# A nanobody against a Lentisphaerota IS200-like transposase domain

The starting design was a 121-residue nanobody (VHH) that laid its three complementarity-determining regions (CDRs) and part of its framework against a transposase IS200-like domain-containing protein from Lentisphaerota. All structures and outcomes described here were predicted by computation, and none was checked in an experiment.

Target sequence: MYNYRKMTQEQKKDVVRTRKINRLPLHQPFHHMDGITKTYLITSANYEHNHIMANESRRNEFQEKIFSLCKKTSTEIHCWCILSNHYHLLIKTELQQFSNSLSKLHWGTSFQWNKEDSTPGRKVWHSFSDRVIRNESHFWATVNYINSNPVKHGYVKKADQWSCSSIHDYLVNFGREKLIEIWNNHPLDDYGKGWDW

Starting nanobody: QLQLVESGGGLVQPGGSLRLSCAASGFTFSDYNMAWVRQPHGKGLEYIATINYEGSNKWYSDSVKGRFTISRDNAKNTLYLQMNSLKPEDTAMYYCARLIGGKGLGTKGYKGQGTQVTVSS

Predicted structure:
Amino acid sequence: MYNYRKMTQEQKKDVVRTRKINRLPLHQPFHHMDGITKTYLITSANYEHNHIMANESRRNEFQEKIFSLCKKTSTEIHCWCILSNHYHLLIKTELQQFSNSLSKLHWGTSFQWNKEDSTPGRKVWHSFSDRVIRNESHFWATVNYINSNPVKHGYVKKADQWSCSSIHDYLVNFGREKLIEIWNNHPLDDYGKGWDW
Amino acid sequence: QLQLVESGGGLVQPGGSLRLSCAASGFTFSDYNMAWVRQPHGKGLEYIATINYEGSNKWYSDSVKGRFTISRDNAKNTLYLQMNSLKPEDTAMYYCARLIGGKGLGTKGYKGQGTQVTVSS
Repeated sequence: MYNYRKMTQEQKKDVVRTRKINRLPLHQPFHHMDGITKTYLITSANYEHNHIMANESRRNEFQEKIFSLCKKTSTEIHCWCILSNHYHLLIKTELQQFSNSLSKLHWGTSFQWNKEDSTPGRKVWHSFSDRVIRNESHFWATVNYINSNPVKHGYVKKADQWSCSSIHDYLVNFGREKLIEIWNNHPLDDYGKGWDW
Repeated sequence: QLQLVESGGGLVQPGGSLRLSCAASGFTFSDYNMAWVRQPHGKGLEYIATINYEGSNKWYSDSVKGRFTISRDNAKNTLYLQMNSLKPEDTAMYYCARLIGGKGLGTKGYKGQGTQVTVSS
């Protein structure tokens, strides 16, 4: 289990320099932290889109940490996908609490993975983004986006071939025919264009 | 303490049959969708069959459709995989897995320790 008290000085310095250079606030005031529970698309990428999660075991471990984080923050997780260099979550949560916990998780994985890879001081994560889901059609388009992401990026030919994905629950809950219907009724078009670099 | 314990693997000739079992404990089994996942040596995980929490809806990968049958007994907290017409390419470690979805809205997927199935002449 990660111990947050053991963050390296390089990890701490890296976060401080990033905030200063980017002129981002140390807190997240632009996320409209109003304390209300809403549905969000969360996207995060490894720094400069490096494939730091290329190892399947690392992705599986990260998936477990995400689920534990959702439990701790009373977050409903509706859809997810973890790729070799980024991930997407569709969640219903109070964003301020979730964001604080996710930042701690990113710090913890940076410490752990840099130790495993012998890369002290490496930046592991970009800042994550959040987007409010506004209606039912937006929700299902987001589900389609997340579940199809491994195919979009060319990792697999069929979505069900990617293990760190919510597609497996959707297949059993809805069946292939209903998922095709949802896909046709909520097309992606330009959805997410430019988000994943 | 959530546990999933697979059993029923072994050595079998091509064309043979095996029945895998998965004993579940530490959670309300009847609230969760479940899956069988396999991992051939040196390869990634492959989801091969899933079943919803009631047992009324099932999905199979193309690699096993028509040959394998997933089932569950919620009174016994047990998941099953009946494997017929086994082929050498079915050789793998087989795991049962708890999915996140279903009635329970689980926060954690889980996979057992596995049971080896070897199909060779």

Residues are numbered sequentially along each chain, not by an antibody scheme. The interface centred on the target helix running from His168 to Phe174. In CDR1, Asn33 hydrogen-bonded to target Asp169 and Asn173 and, with binder Thr50, rested against target Val172. In CDR3, Leu99 lay against the same aspartate, while the backbones of Ile100 and Gly101 hydrogen-bonded to it.

The side chain of Ile100 met target Phe67 and Trp80, and binder Lys108 also leaned on that phenylalanine. On the framework side, Tyr47 contacted target Ser163 and His168, Trp59 covered target Asp160 and Leu171, and Asp62 formed a salt bridge with target Lys158. Each trial modified the best design so far, called the parent.

## 1. N33Y and T107I

The predicted effect of N33Y with T107I on binding, judged against the starting design, was a reduction. The variant could not be placed reliably on the target. Tyrosine may have been too long to reproduce the hydrogen bonds of Asn33, whereas Thr107 in CDR3 had only grazed target Phe67, Ser68 and Lys71. Neither substitution was tried alone, and both were dropped.

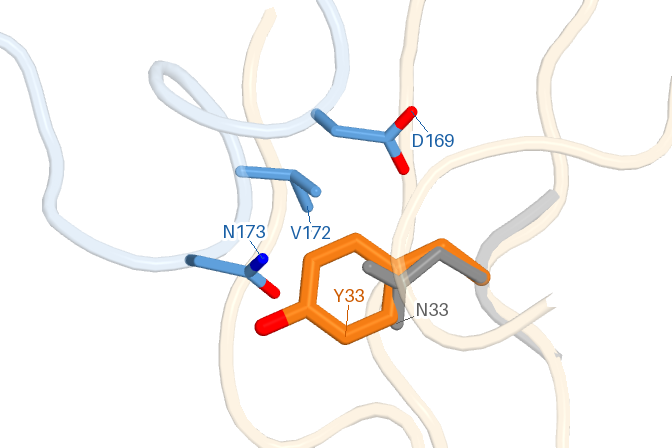
N33Y, overlaid on the earlier pose, with the old side chain in gray, the new one in orange, and target Asp169, Val172 and Asn173 in blue. Each close-up shows one of several predicted models, with close polar atoms joined by dashes; the text counts only contacts that most of the models share.

## 2. I100G

Binding to the target under I100G was predicted to be greatly improved. Glycine gave up the contacts with target Phe67 and Trp80 but kept the backbone hydrogen bond to Asp169. The nanobody shifted, bringing its Leu45, Asn57 and Leu99 against target Glu56, Val172 and His168, respectively. The branched isoleucine had perhaps prevented this broader fit. The variant became the parent.

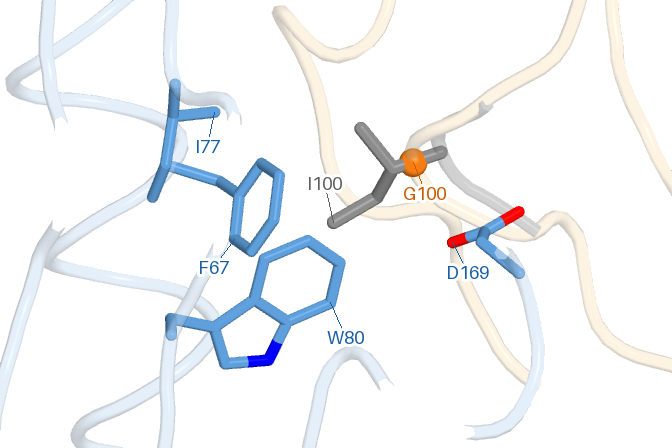
I100G beside target Phe67, Ile77, Trp80 and Asp169.

## 3. L99I and G102P

If tested, L99I with G102P would be expected to come out far behind the parent. Leu99 had sat against target His168 and Asp169, which isoleucine scarcely reached. Gly102 had brushed target Asn173, and proline found no lasting partner. Either branching near the backbone or the rigid proline ring could have distorted CDR3, and the pair was discarded.

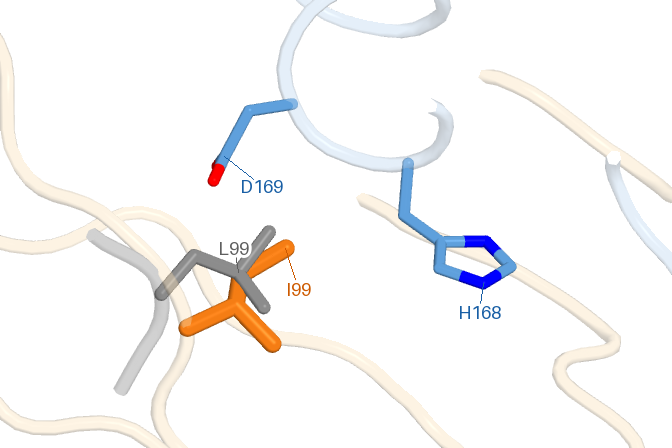
L99I beside target His168 and Asp169.

## 4. K108D

The computation for K108D gave essentially unaltered binding to the target. The long lysine side chain in CDR3 had rested on target Phe67, while the short aspartate made no stable contact. Tolerance of both this loss and a reversed charge suggested that the position contributed little. Lys108 was retained.

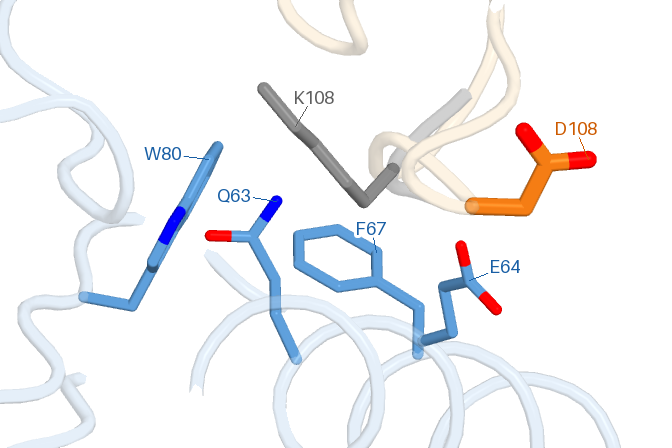
K108D with target Gln63, Glu64, Phe67 and Trp80.

## 5. G109R

Judged against the parent, the G109R variant's predicted hold on the target was firmer. Gly109, late in CDR3, had made no persistent contact. Arginine reached across to lie on target Trp80, hydrogen-bond to the Ser165 backbone and form a salt bridge with Asp169. Elsewhere, binder Asn57 gained a hydrogen bond to the backbone of target Val172. A long, cationic side chain plausibly suited a site offering both an aromatic ring and a carboxylate. Arg109 was carried forward.

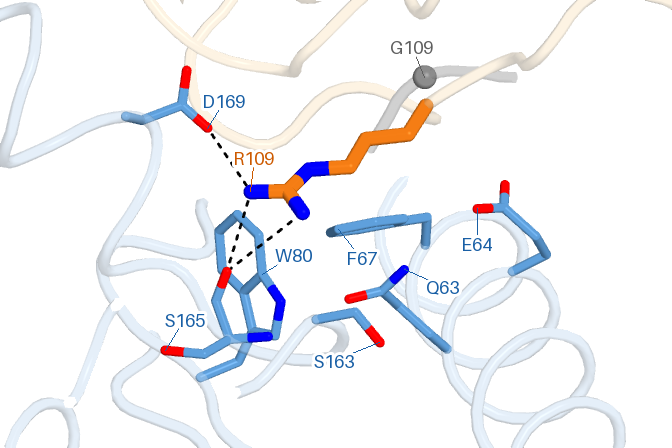
G109R among target Gln63, Glu64, Phe67, Trp80, Ser163, Ser165 and Asp169.

## 6. I51P and G106R

The modelled effect of I51P with G106R was a large reduction in binding relative to the parent. Position 51 in CDR2 only skimmed target Val172, before and after. In CDR3, arginine replaced the glancing contacts of Gly106 by lying against target Ile77 and hydrogen-bonding to its backbone. These contacts did not explain the loss. Proline, which lacks an amide hydrogen, may have disrupted the strand supporting CDR2. Neither substitution was kept.

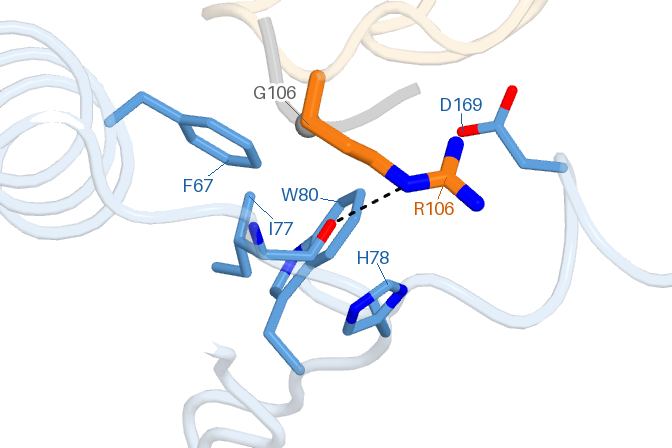
G106R near target Phe67, Ile77, His78, Trp80 and Asp169.

## 7. G100A

Under G100A, predicted binding to the target was impaired. In this parent, Gly100 made only marginal contact with target Asp169. Alanine formed a backbone hydrogen bond to that residue and set its methyl group against target Phe67 and Trp80. The added contacts did not account for the decline, which may have reflected a conformational cost in this version of the loop. The parent was unchanged.

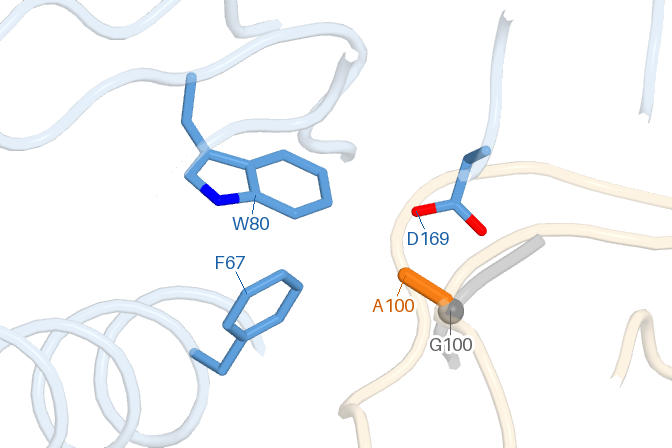
G100A beside target Phe67, Trp80 and Asp169.

## 8. G101S and G106F

In a test, G101S with G106F would be expected to come out ahead of the parent. Serine lost the backbone hydrogen bond from position 101 to target Asp169. Where Gly106 had merely brushed target Phe67 and Ile77, phenylalanine settled among Ile77, His78, Trp80, Ser166, Asp169 and Tyr170. Binder Leu105 also gained contact with target Glu76. Filling this largely aromatic site between strand and helix was the likelier source of the gain, although this trial alone could not separate the substitutions. Both entered the parent.

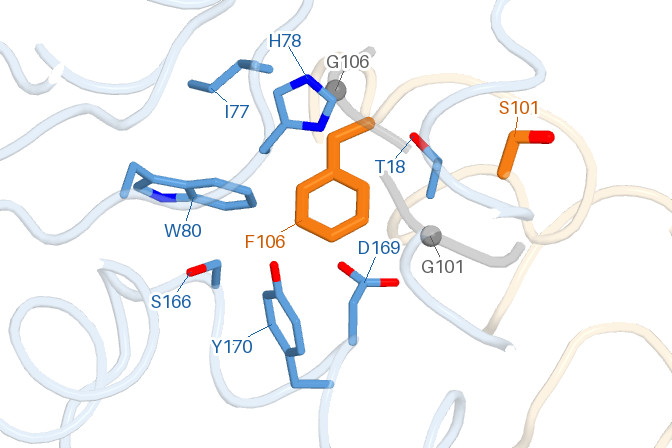
G106F and G101S with target Ile77, His78, Trp80, Ser166, Asp169 and Tyr170.

## 9. L99Y and R109K

For L99Y with R109K, computed binding was far weaker than the parent's. No dependable binding arrangement emerged, so the new contacts were unknown. Tyrosine may have crowded the space that Leu99 occupied beside target His168 and Asp169. Lysine kept the charge of Arg109 but lacked the flat guanidinium group that probably suited target Trp80, Ser165 and Asp169. Both were set aside.

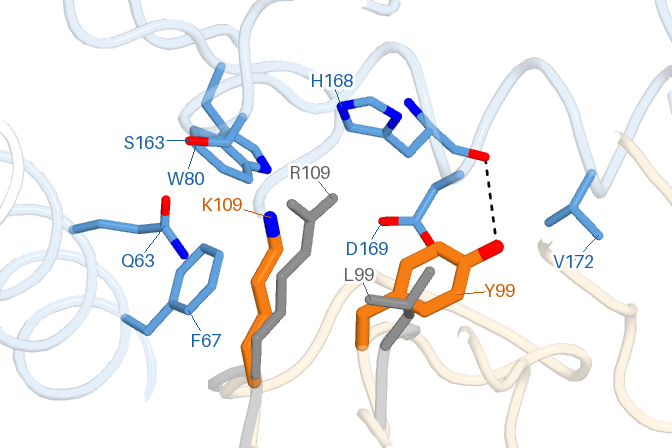
R109K and L99Y with target Gln63, Phe67, Trp80, Ser163, His168, Asp169 and Val172.

## 10. N52I

Compared with the parent, the N52I variant had a looser predicted hold on the target. Asn52 in CDR2 had fitted against target Val172, whereas isoleucine only grazed Val172 and Asn173. Binder Asn57 also lost its packing against the valine. A hydrophobic residue might seem a natural partner for valine, but its branched shape apparently disturbed the local fit. Asn52 stayed.

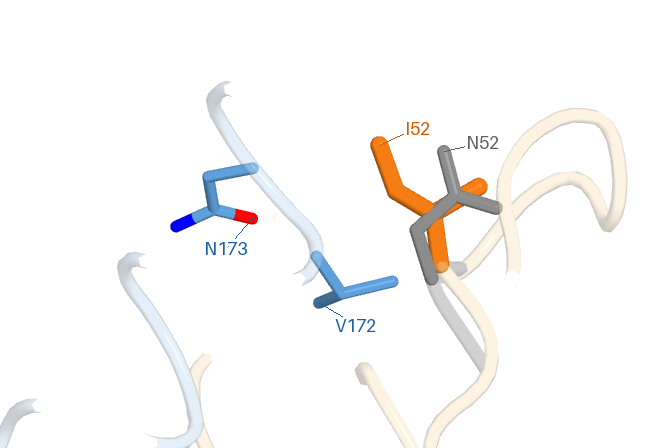
N52I beside target Val172 and Asn173.

## 11. G100A and S101G

The predicted effect of G100A with S101G, judged against the parent, was an improvement in binding. Ala100 kept the backbone hydrogen bond to target Asp169 and added contacts with Phe67 and Trp80. The restored Gly101 recovered its own backbone bond to the aspartate, while binder Lys108 left target Phe67. This variant became the parent.

It differed from the variant of trial 7 only by having Phe106, which supported a benefit from that ring. The phenylalanine may also have helped the loop accommodate alanine, but the present gain could equally have come from restoring Gly101.

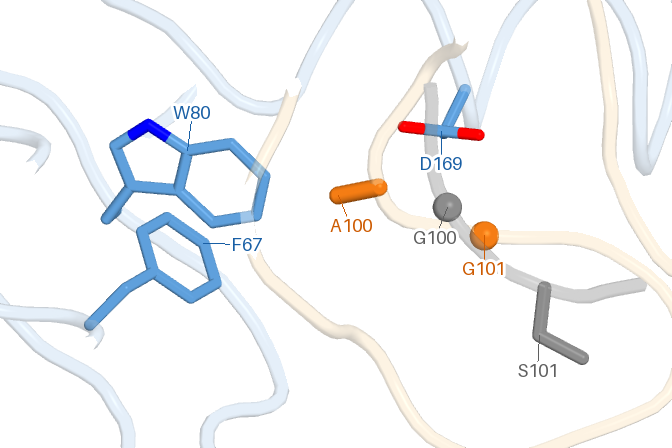
G100A and S101G beside target Phe67, Trp80 and Asp169.

## 12. G101I

Modelled binding under G101I was severely impaired. Isoleucine kept the backbone hydrogen bond to target Asp169 and added packing against it, and binder Lys108 returned to target Phe67. However, binder Asn33 lost its hydrogen bonds to target Asp169 and Asn173, and binder Leu99 parted from target His168. Bulk at position 101 seemed to prise neighbouring residues off the helix. Glycine was retained.

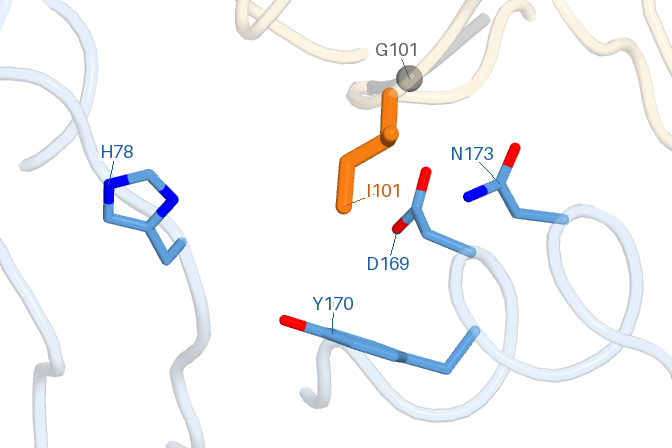
G101I among target His78, Asp169, Tyr170 and Asn173.

## 13. T107W

If tested, T107W would be expected to fall far behind the parent. Tryptophan, like threonine, made only faint contact with target Phe67. The losses appeared elsewhere, as binder Leu45, Leu99 and Phe106 separated from target Glu56, His168 and His78, respectively. The large indole probably displaced CDR3 without finding a site of its own, and it was not adopted.

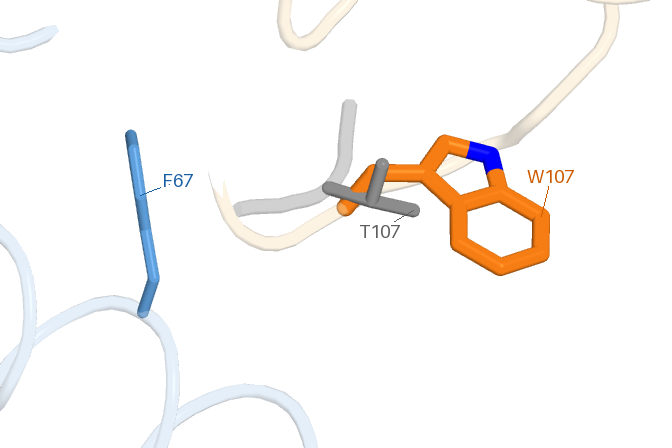
T107W beside target Phe67.

## 14. N52D

Computed binding for N52D was about the same as the parent's. Aspartate touched target Val172 more lightly than asparagine had, but no contacts were lost elsewhere. Taken with N52I, this suggested that keeping a small, polar shape mattered more here than charge or close contact with the valine. The parent kept Asn52.

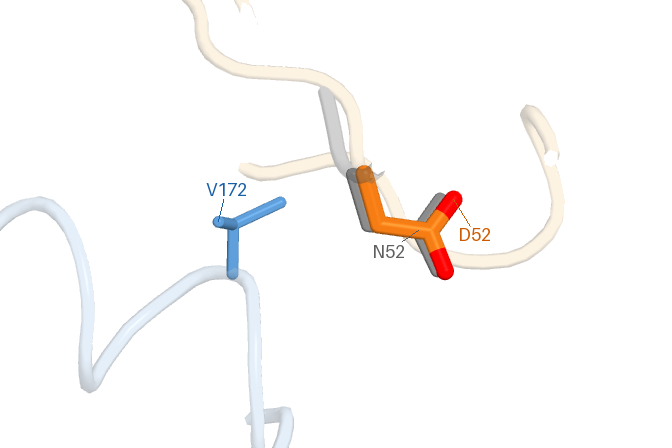
N52D beside target Val172.

## 15. T50L

Judged against the parent, the T50L variant's predicted hold was neither firmer nor looser. Thr50, at the start of CDR2, had contacted target Val172, and leucine extended to His168 and Leu171 as well. Meanwhile, binder Asn33 lost its hydrogen bond to target Asp169, and binder Asn52 and Leu99 lost their packing against the helix. The gains and losses appeared to cancel, and Thr50 remained.

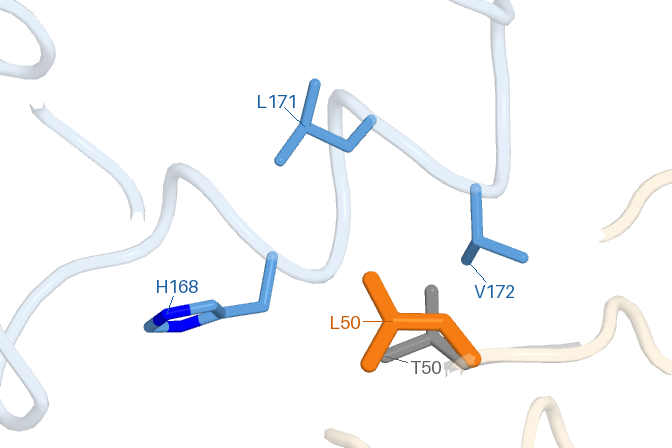
T50L beside target His168, Leu171 and Val172.

## 16. W59L

The predicted effect of W59L on binding was neutral relative to the parent. On the strand following CDR2, tryptophan had covered target Asp160 and Leu171, whereas leucine met Leu171 and Val172. A smaller hydrophobic side chain seemed sufficient for this aliphatic patch. The substitution was not carried forward.

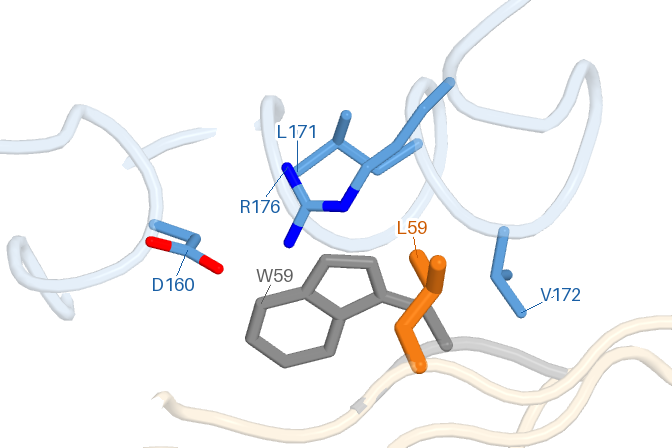
W59L near target Asp160, Leu171, Val172 and Arg176.

## The resulting design and the target's preferences

The best design was that of trial 11, which differed from the start by I100A, G106F and G109R. Its interface was modelled with confidence, and its predicted binding was far better than that of the starting nanobody.

Final nanobody: QLQLVESGGGLVQPGGSLRLSCAASGFTFSDYNMAWVRQPHGKGLEYIATINYEGSNKWYSDSVKGRFTISRDNAKNTLYLQMNSLKPEDTAMYYCARLAGGKGLFTKRYKGQGTQVTVSS

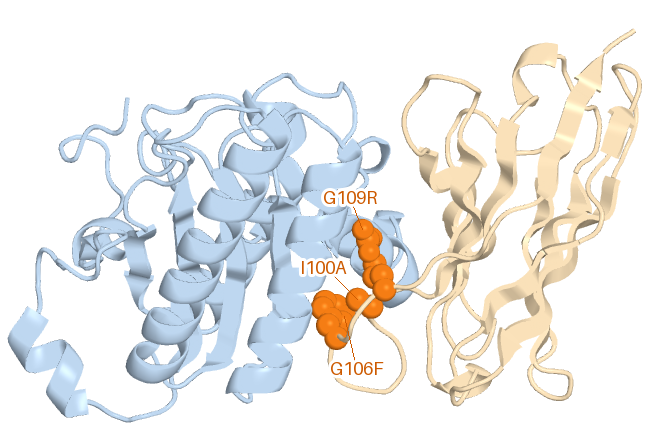
The final complex, with the target in pale blue, the nanobody in pale orange and the side chains that differ from the start as orange spheres.

The predictions favored a binder that surrounded target Asp169 with hydrogen bonds, from the Asn33 side chain and the backbone at positions 100 and 101, with Leu99 alongside. Position 100 was best kept small, as glycine or alanine depending on the rest of the loop, and glycine suited position 101.

They favored larger side chains where there appeared to be room: an aromatic ring at binder position 106 for the site lined by target Ile77, His78, Trp80 and Tyr170, and arginine at binder position 109. In the final model, that arginine hydrogen-bonded to target Gln63 and the Ser163 backbone, so its reach and versatility may have mattered more than any one salt bridge. Binder Leu45, Tyr47, Asn57 and Asp62 broadened the interface but were never varied. Binder positions 50 and 59 tolerated leucine, and 52 and 108 tolerated aspartate.

The predictions disfavored isoleucine at binder positions 52, 100 and 101, and tryptophan at 107. Prolines at 51 and 102 and tyrosines at 33 and 99 were also suspect, although each was tried only in a pair. Added bulk was best avoided wherever it loosened the binder's existing contacts along the target helix from His168 to Asn173.